# A minibinder for a mixed surface on 8-amino-7-oxononanoate synthase

A surface that mixes exposed hydrocarbon with positive charge poses a double problem: a binder must cover the nonpolar side chains without leaving the charged ones deprived of both water and a partner. This site on 8-amino-7-oxononanoate synthase from Enterobacterales is such a surface, with leucine, isoleucine and tryptophan lying among arginines. All structures and binding effects described here are computed, with none measured.

The target sequence is: MALSASLAVIRSAEGNERRQRLAEHISRFRQGLAALPFHSPDSQSAIQPVIVGENGRALALAQALRERGMWVTAIRPPTVPPGTARLRLTLTAAHEARDIQTLLEVLHDAGK

The starting minibinder, 78 residues long, is: SHHFHYSSEEMAERVLAFVDAKYNLSEEEKKDLLPAMVLALGNFRKGKVSEKEFRQDVAEIAEAFGVSPEEVLEVVFQ

The predicted pose of the binder on its target:
Amino acid sequence: MALSASLAVIRSAEGNERRQRLAEHISRFRQGLAALPFHSPDSQSAIQPVIVGENGRALALAQALRERGMWVTAIRPPTVPPGTARLRLTLTAAHEARDIQTLLEVLHDAGK
Amino acid sequence: SHHFHYSSEEMAERVLAFVDAKYNLSEEEKKDLLPAMVLALGNFRKGKVSEKEFRQDVAEIAEAFGVSPEEVLEVVFQ
């Protein structure tokens, strides 16, 4: 008998499917990001950093992405060294492939 | 040799139970937190990331949910 609905999902076929879907989103994002002019420290987790450099640029991009439903925070000095402001993106199993594509399109446009 | 008394799934459940008791997560938040934690734990257990990198990943996941990184790390490393 399941302990609770949320905990039972972890051990079920649905939980495995969610973990696989998250891994696929991460892989797709990393592949697309490699073609873009942003430095992004290697990350194999749901948390994906994208260094954009300038504070205002990071804030504007974070806002644009949040308006499109992405879970994102702008991280700026003094939390990180000056000149290395970045986006911190949280990918989820609830995202669809279309969401990852939209994310990459926004970043592509910003990198021009 | 026995640092992993809990599977990645079991540890993610312990983190969720702690966070849910203190922060009262919505069902949507639980659905997002669980796979992120399982993935981070799995990467660490498989040696894909250092402990330093793992601690940073867990802290960032906790921060994304508005939860104290320090408290989550305490659960993971107790």

In the starting model, binder helix 1 meets target Leu7, Ile10 and Arg11. Helix 2 runs past target Arg18, Arg19 and Leu22 to the loop carrying Gln44 and Ser45, while helix 3 faces target Ile47, Trp71 and Arg88. Each design makes one or more swaps in the reference, meaning the best binder so far, and is compared with it.

## The centre of the interface and its flanks

With asparagine in place of Glu60, the first design is a poorer predicted binder than the start. The glutamate, on helix 3, lies against target Ile47 and Arg88, whereas the variant cannot be placed on the target with confidence. Asparagine is shorter and neutral, so it may be a weaker partner where this position meets the arginine.

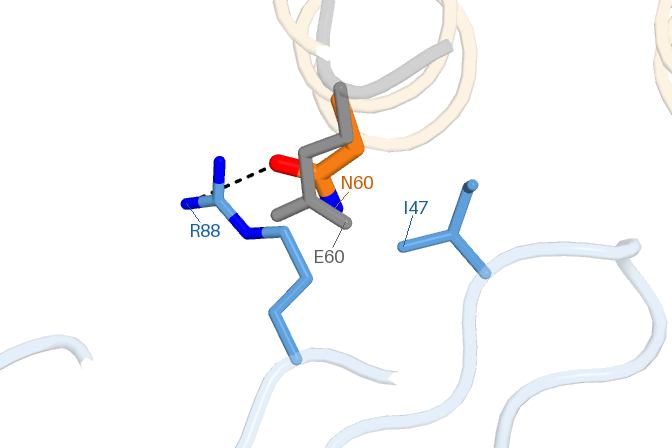
Asparagine in place of Glu60, with the old side chain in gray, the new one in orange, and target Ile47 and Arg88 in blue. Each close-up shows one of several predicted models, with close polar atoms joined by dashes; the text goes by what most predictions agree on, which may be fewer bonds.

Valine in place of Leu39, on helix 2, is predicted to diminish binding. The leucine rests on target Leu22 and Ser45, and no reliable arrangement emerges for its replacement. Valine is also nonpolar, which suggests that reach or shape matters here.

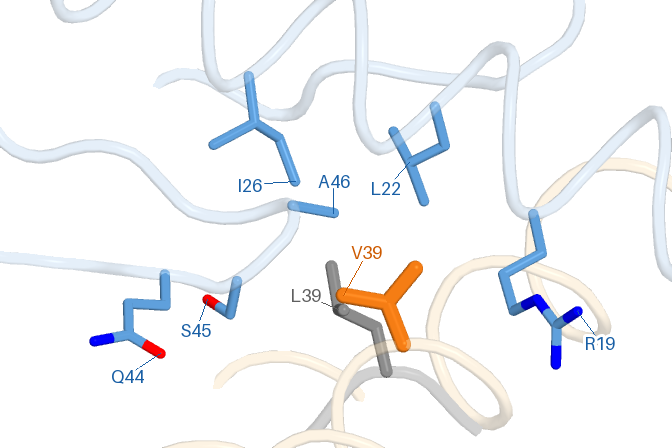
Valine in place of Leu39, among target Arg19, Leu22, Ile26, Gln44, Ser45 and Ala46.

With phenylalanine in place of Glu9, predicted affinity falls. This helix 1 glutamate touches target Ile10, for which an aromatic ring might seem a natural partner. The variant's position is uncertain, however, and the contacts do not explain the loss.

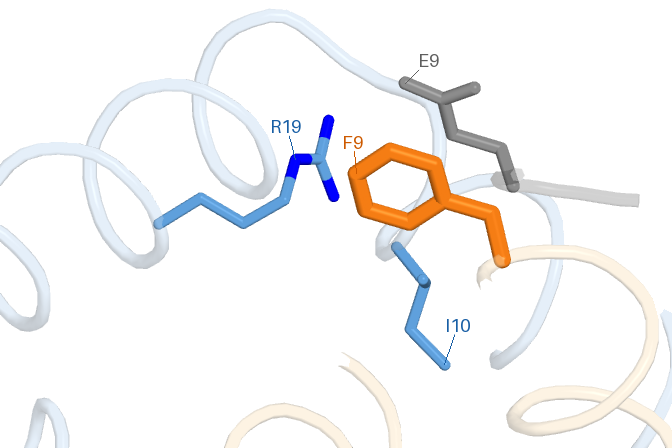
Phenylalanine in place of Glu9, shown with target Ile10 and Arg19.

Threonine in place of Asn43 makes a poorer predicted binder. From helix 2, the asparagine forms a hydrogen bond to the backbone of target Gln44. Threonine holds its polar group closer to the main chain and may not span that gap, although the new complex is too uncertain to confirm this.

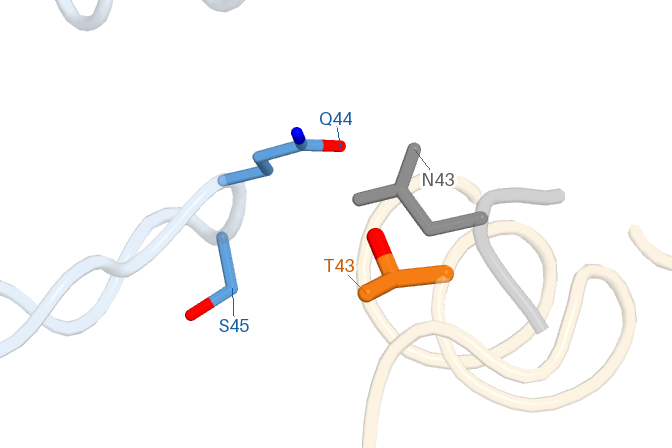
Threonine in place of Asn43, beside target Gln44 and Ser45.

Serine in place of Ile61 is predicted to diminish binding. The helix 3 isoleucine makes a hydrophobic contact with Ile47, on a target strand, and the variant has no well-defined binding geometry. A small polar side chain probably cannot shield that surface from water.

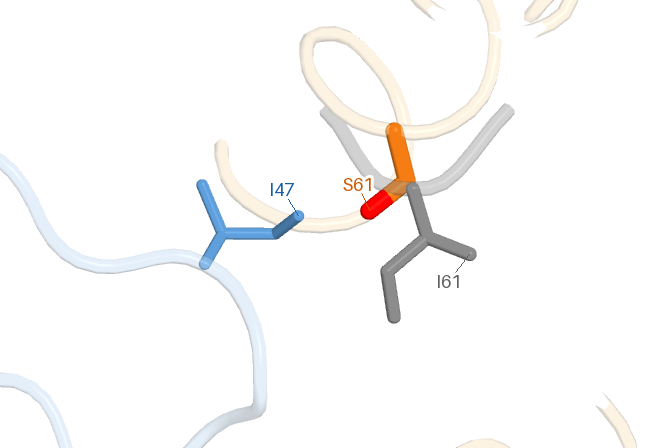
Serine in place of Ile61, overlaid on the reference pose beside target Ile47.

## The polar margins and the middle of helix 2

Given tyrosine in place of Glu13, predicted affinity falls. The helix 1 glutamate lies along target Leu7 and Ile10 and forms a salt bridge with target Arg11. Tyrosine offers nonpolar surface but no negative charge, so either the lost pairing or the added bulk could be responsible. Its own contacts cannot be assigned reliably.

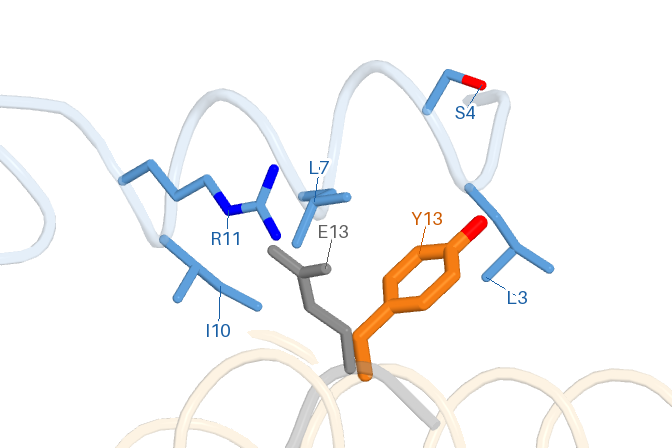
Tyrosine in place of Glu13, near target Leu3, Ser4, Leu7, Ile10 and Arg11.

A design combining threonine in place of Asp32 with tyrosine in place of Lys48 is a poorer predicted binder. In the reference, Asp32 on helix 2 touches target Thr92, and Lys48 in the following loop touches target Gln44. Both swaps remove a charge, but neither is tested alone and the resulting complex is ill defined, so the loss cannot be traced to either.

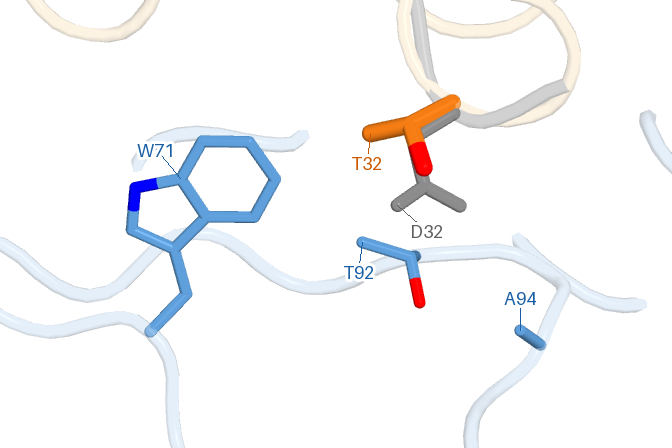
Threonine in place of Asp32, overlaid on the reference pose with target Trp71, Thr92 and Ala94.

Phenylalanine in place of Glu13, together with glycine in place of Ala64, is predicted to diminish binding. No dependable placement results. Like tyrosine, phenylalanine cannot form a salt bridge with target Arg11, while glycine removes the methyl group that meets target Trp71 and may loosen helix 3. Either change could contribute.

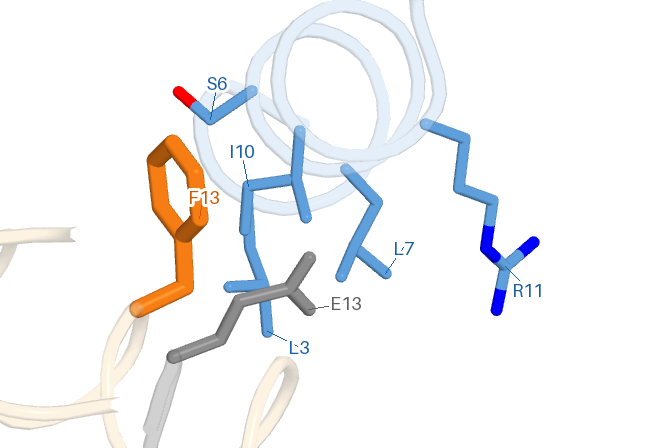
Phenylalanine in place of Glu13, near target Leu3, Ser6, Leu7, Ile10 and Arg11.

With alanine in place of Glu63, predicted affinity falls. The glutamate makes a salt bridge from helix 3 to target Arg88, and without it the binder's position becomes uncertain. Since alanine is well suited to helices, the missing charge pair is a likelier cause than a disturbed fold.

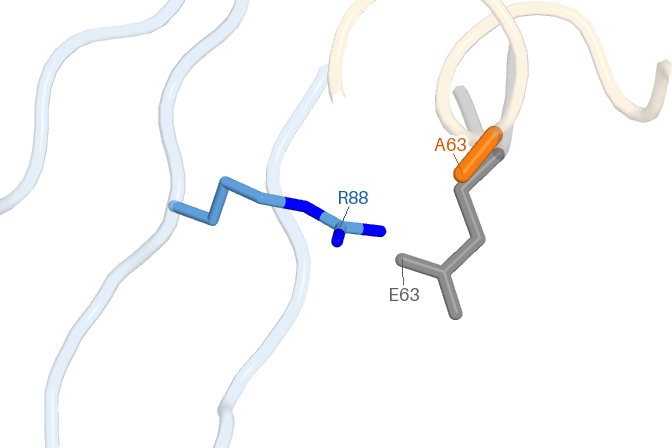
Alanine in place of Glu63, opposite target Arg88.

Threonine in place of Leu39 yields a poorer predicted binder. Leucine's contacts with target Leu22 and Ser45 give way to an unresolved interface. Threonine and valine are both shorter than leucine and both branch next to the backbone, so their shared shape is a more plausible explanation than polarity.

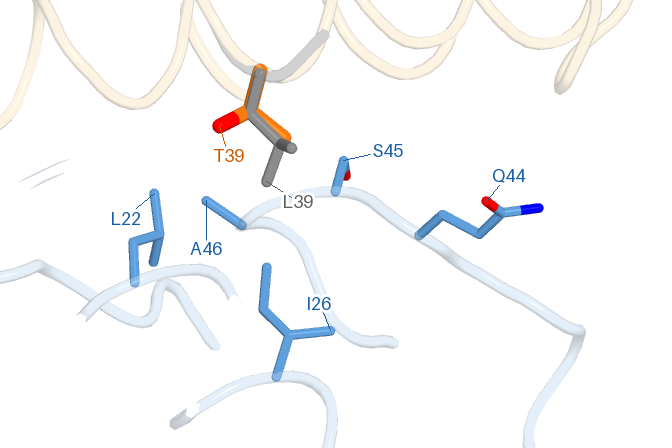
Threonine in place of Leu39, overlaid on the reference pose among target Leu22, Ile26, Gln44, Ser45 and Ala46.

## The periphery of helix 3 and the target loop

Arginine in place of Gln56 is predicted to boost binding. Neither side chain keeps a consistent contact with the target, so the contacts offer no explanation. An indirect effect on helix 3 or on the binder's overall charge is possible. The swap is carried forward, and this design becomes the reference.

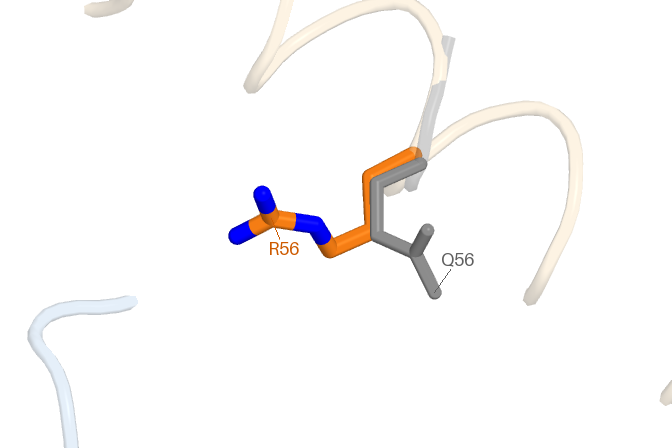
Arginine in place of Gln56, with no target residue near enough to be drawn.

With glutamine in place of Asn43, predicted affinity falls sharply. Glutamine retains the amide that asparagine uses to bond with the backbone of target Gln44, but adds a methylene group, and the variant finds no convincing fit. Taken with the threonine result, this suggests that the hydrogen bond needs a polar group at just the distance and angle that asparagine provides.

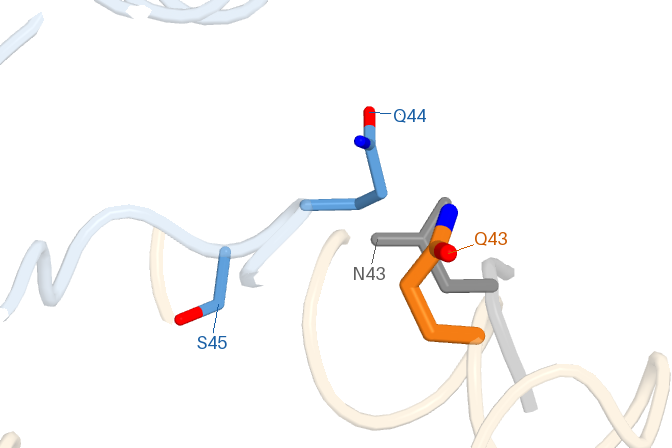
Glutamine in place of Asn43, beside target Gln44 and Ser45.

## Helix 2 against the target helices

Valine in place of Leu34 makes a far better predicted binder. Both residues sit against target Ile10, so the gain comes without a new partner at this position. The smaller side chain may let the helices settle together more comfortably, though the contacts alone do not show this. The same swap is unfavorable at position 39, a reminder that the preferred size depends on the surroundings. Val34 joins Arg56 in the reference.

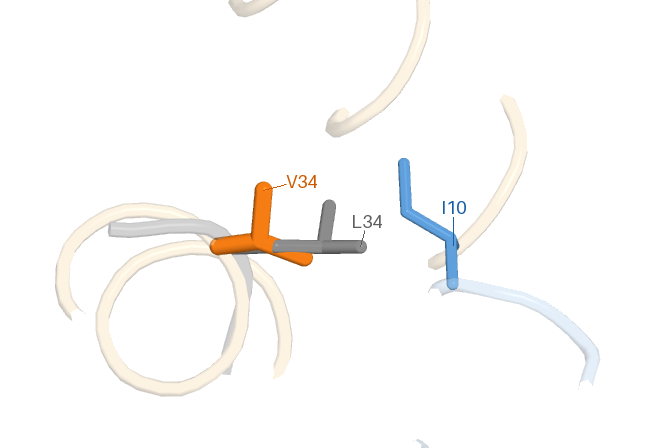
Valine in place of Leu34, against target Ile10.

With leucine in place of Lys31 and aspartate in place of Pro35, predicted affinity rises. The lysine holds a positive charge close to target Arg18, whereas leucine keeps that contact without the repulsion and also reaches target Ser6 and Val9. The proline rests on target Arg18 and Arg19, whereas aspartate lies against Arg18 and forms a salt bridge with it.

Other contacts shift as well. Binder Asp32 gains a salt bridge to target Arg18, and binder Glu9 leaves target Ile10 to pair with Arg11. Binder Glu10 loses its own bridge to that arginine, and binder Glu13 loses contact with target Ile10. Better charge matching around target Arg18 plausibly underlies the gain, and removing a proline may help the helix, but neither swap can be credited separately. Both enter the reference.

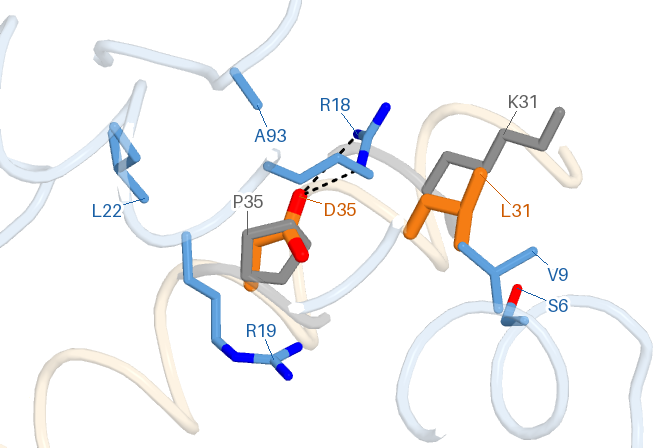
Leucine in place of Lys31 and aspartate in place of Pro35, with target Ser6, Val9, Arg18, Arg19, Leu22 and Ala93.

## Around target Ile47 and Arg19

Asparagine in place of Glu60, now made in the updated reference, leaves predicted affinity about the same. Both side chains touch target Ile47. Unlike in the starting design, the glutamate here has no steady contact with target Arg88, which may be why the swap is now tolerated. The reference keeps Glu60.

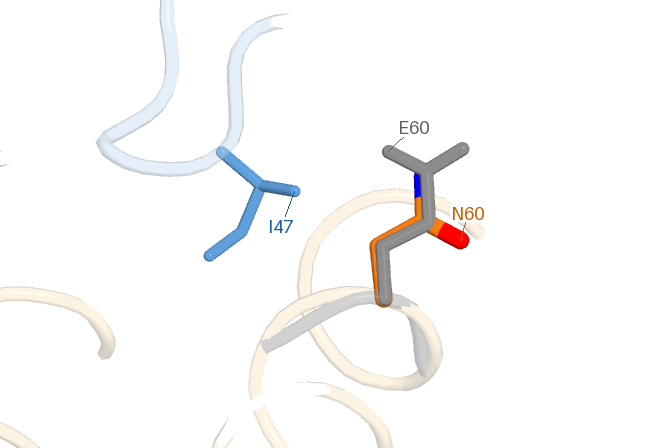
Asparagine in place of Glu60, next to target Ile47.

A design with glutamate in place of Gly42 and asparagine in place of Glu60 is a comparable predicted binder. The glycine on helix 2 has no lasting target contact, while the glutamate forms a salt bridge with target Arg19. Position 60 stays against target Ile47, but binder Leu39 loses a contact with target Ile26. Because Asn60 alone changes little, the new bridge appears to bring no net benefit, perhaps being offset by the lost packing or the cost of removing water from the charges. Neither swap is kept.

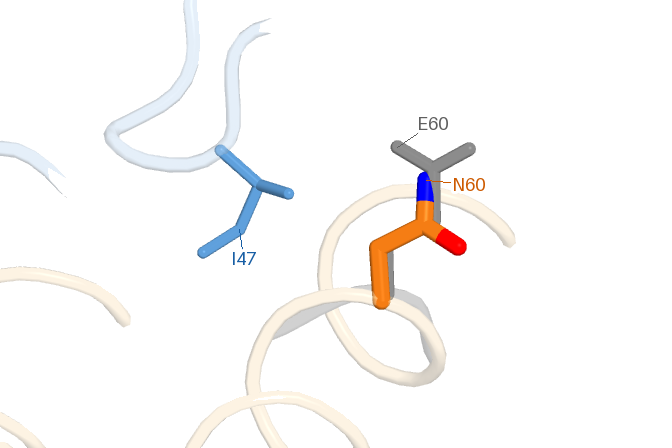
The asparagine in place of Glu60 from the paired swap, next to target Ile47.

## The interface as a whole

The best design carries leucine in place of Lys31, valine in place of Leu34, aspartate in place of Pro35 and arginine in place of Gln56. It is a far better predicted binder than the start, and its interface is modelled with confidence.

Its sequence is: SHHFHYSSEEMAERVLAFVDAKYNLSEEEKLDLVDAMVLALGNFRKGKVSEKEFRRDVAEIAEAFGVSPEEVLEVVFQ

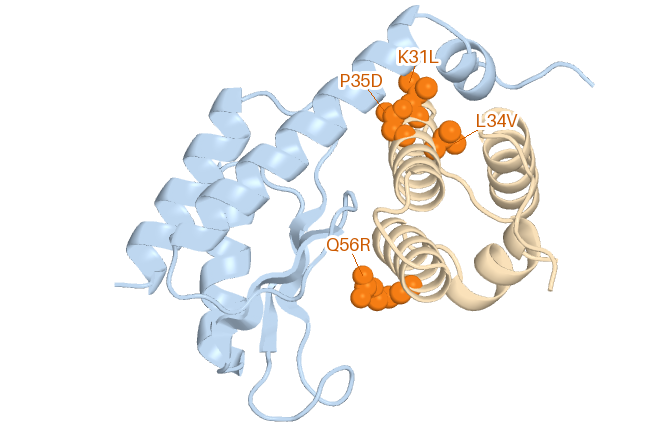
The whole final complex, with the target in pale blue, the binder in pale orange and the side chains that differ from the start as orange spheres.

The predictions favor nonpolar side chains sized to their sites: a compact valine at binder position 34 against target Ile10, a longer leucine at 39 against target Leu22, Ala23 and Ile26, and isoleucine at 61 against target Ile47. Binder Phe65 covers target Trp71, although no swap tests it.

Around this packing, they favor acidic partners for the target's arginines. Binder Glu9 pairs with target Arg11, Glu63 with target Arg88, and Asp32 and Asp35 with target Arg18, alongside an uncharged leucine at 31. Asparagine is preferred at binder position 43 for its hydrogen bond to the target loop, and arginine at 56 helps for reasons that remain unclear.

The changes to avoid, at least in the backgrounds tested, are aromatic rings at binder positions 9 and 13, short branched residues at 39, threonine or glutamine at 43, serine at 61 and loss of the acid at 63. Position 60 accepts asparagine only in the improved design, and an added salt bridge to target Arg19 brings no predicted gain.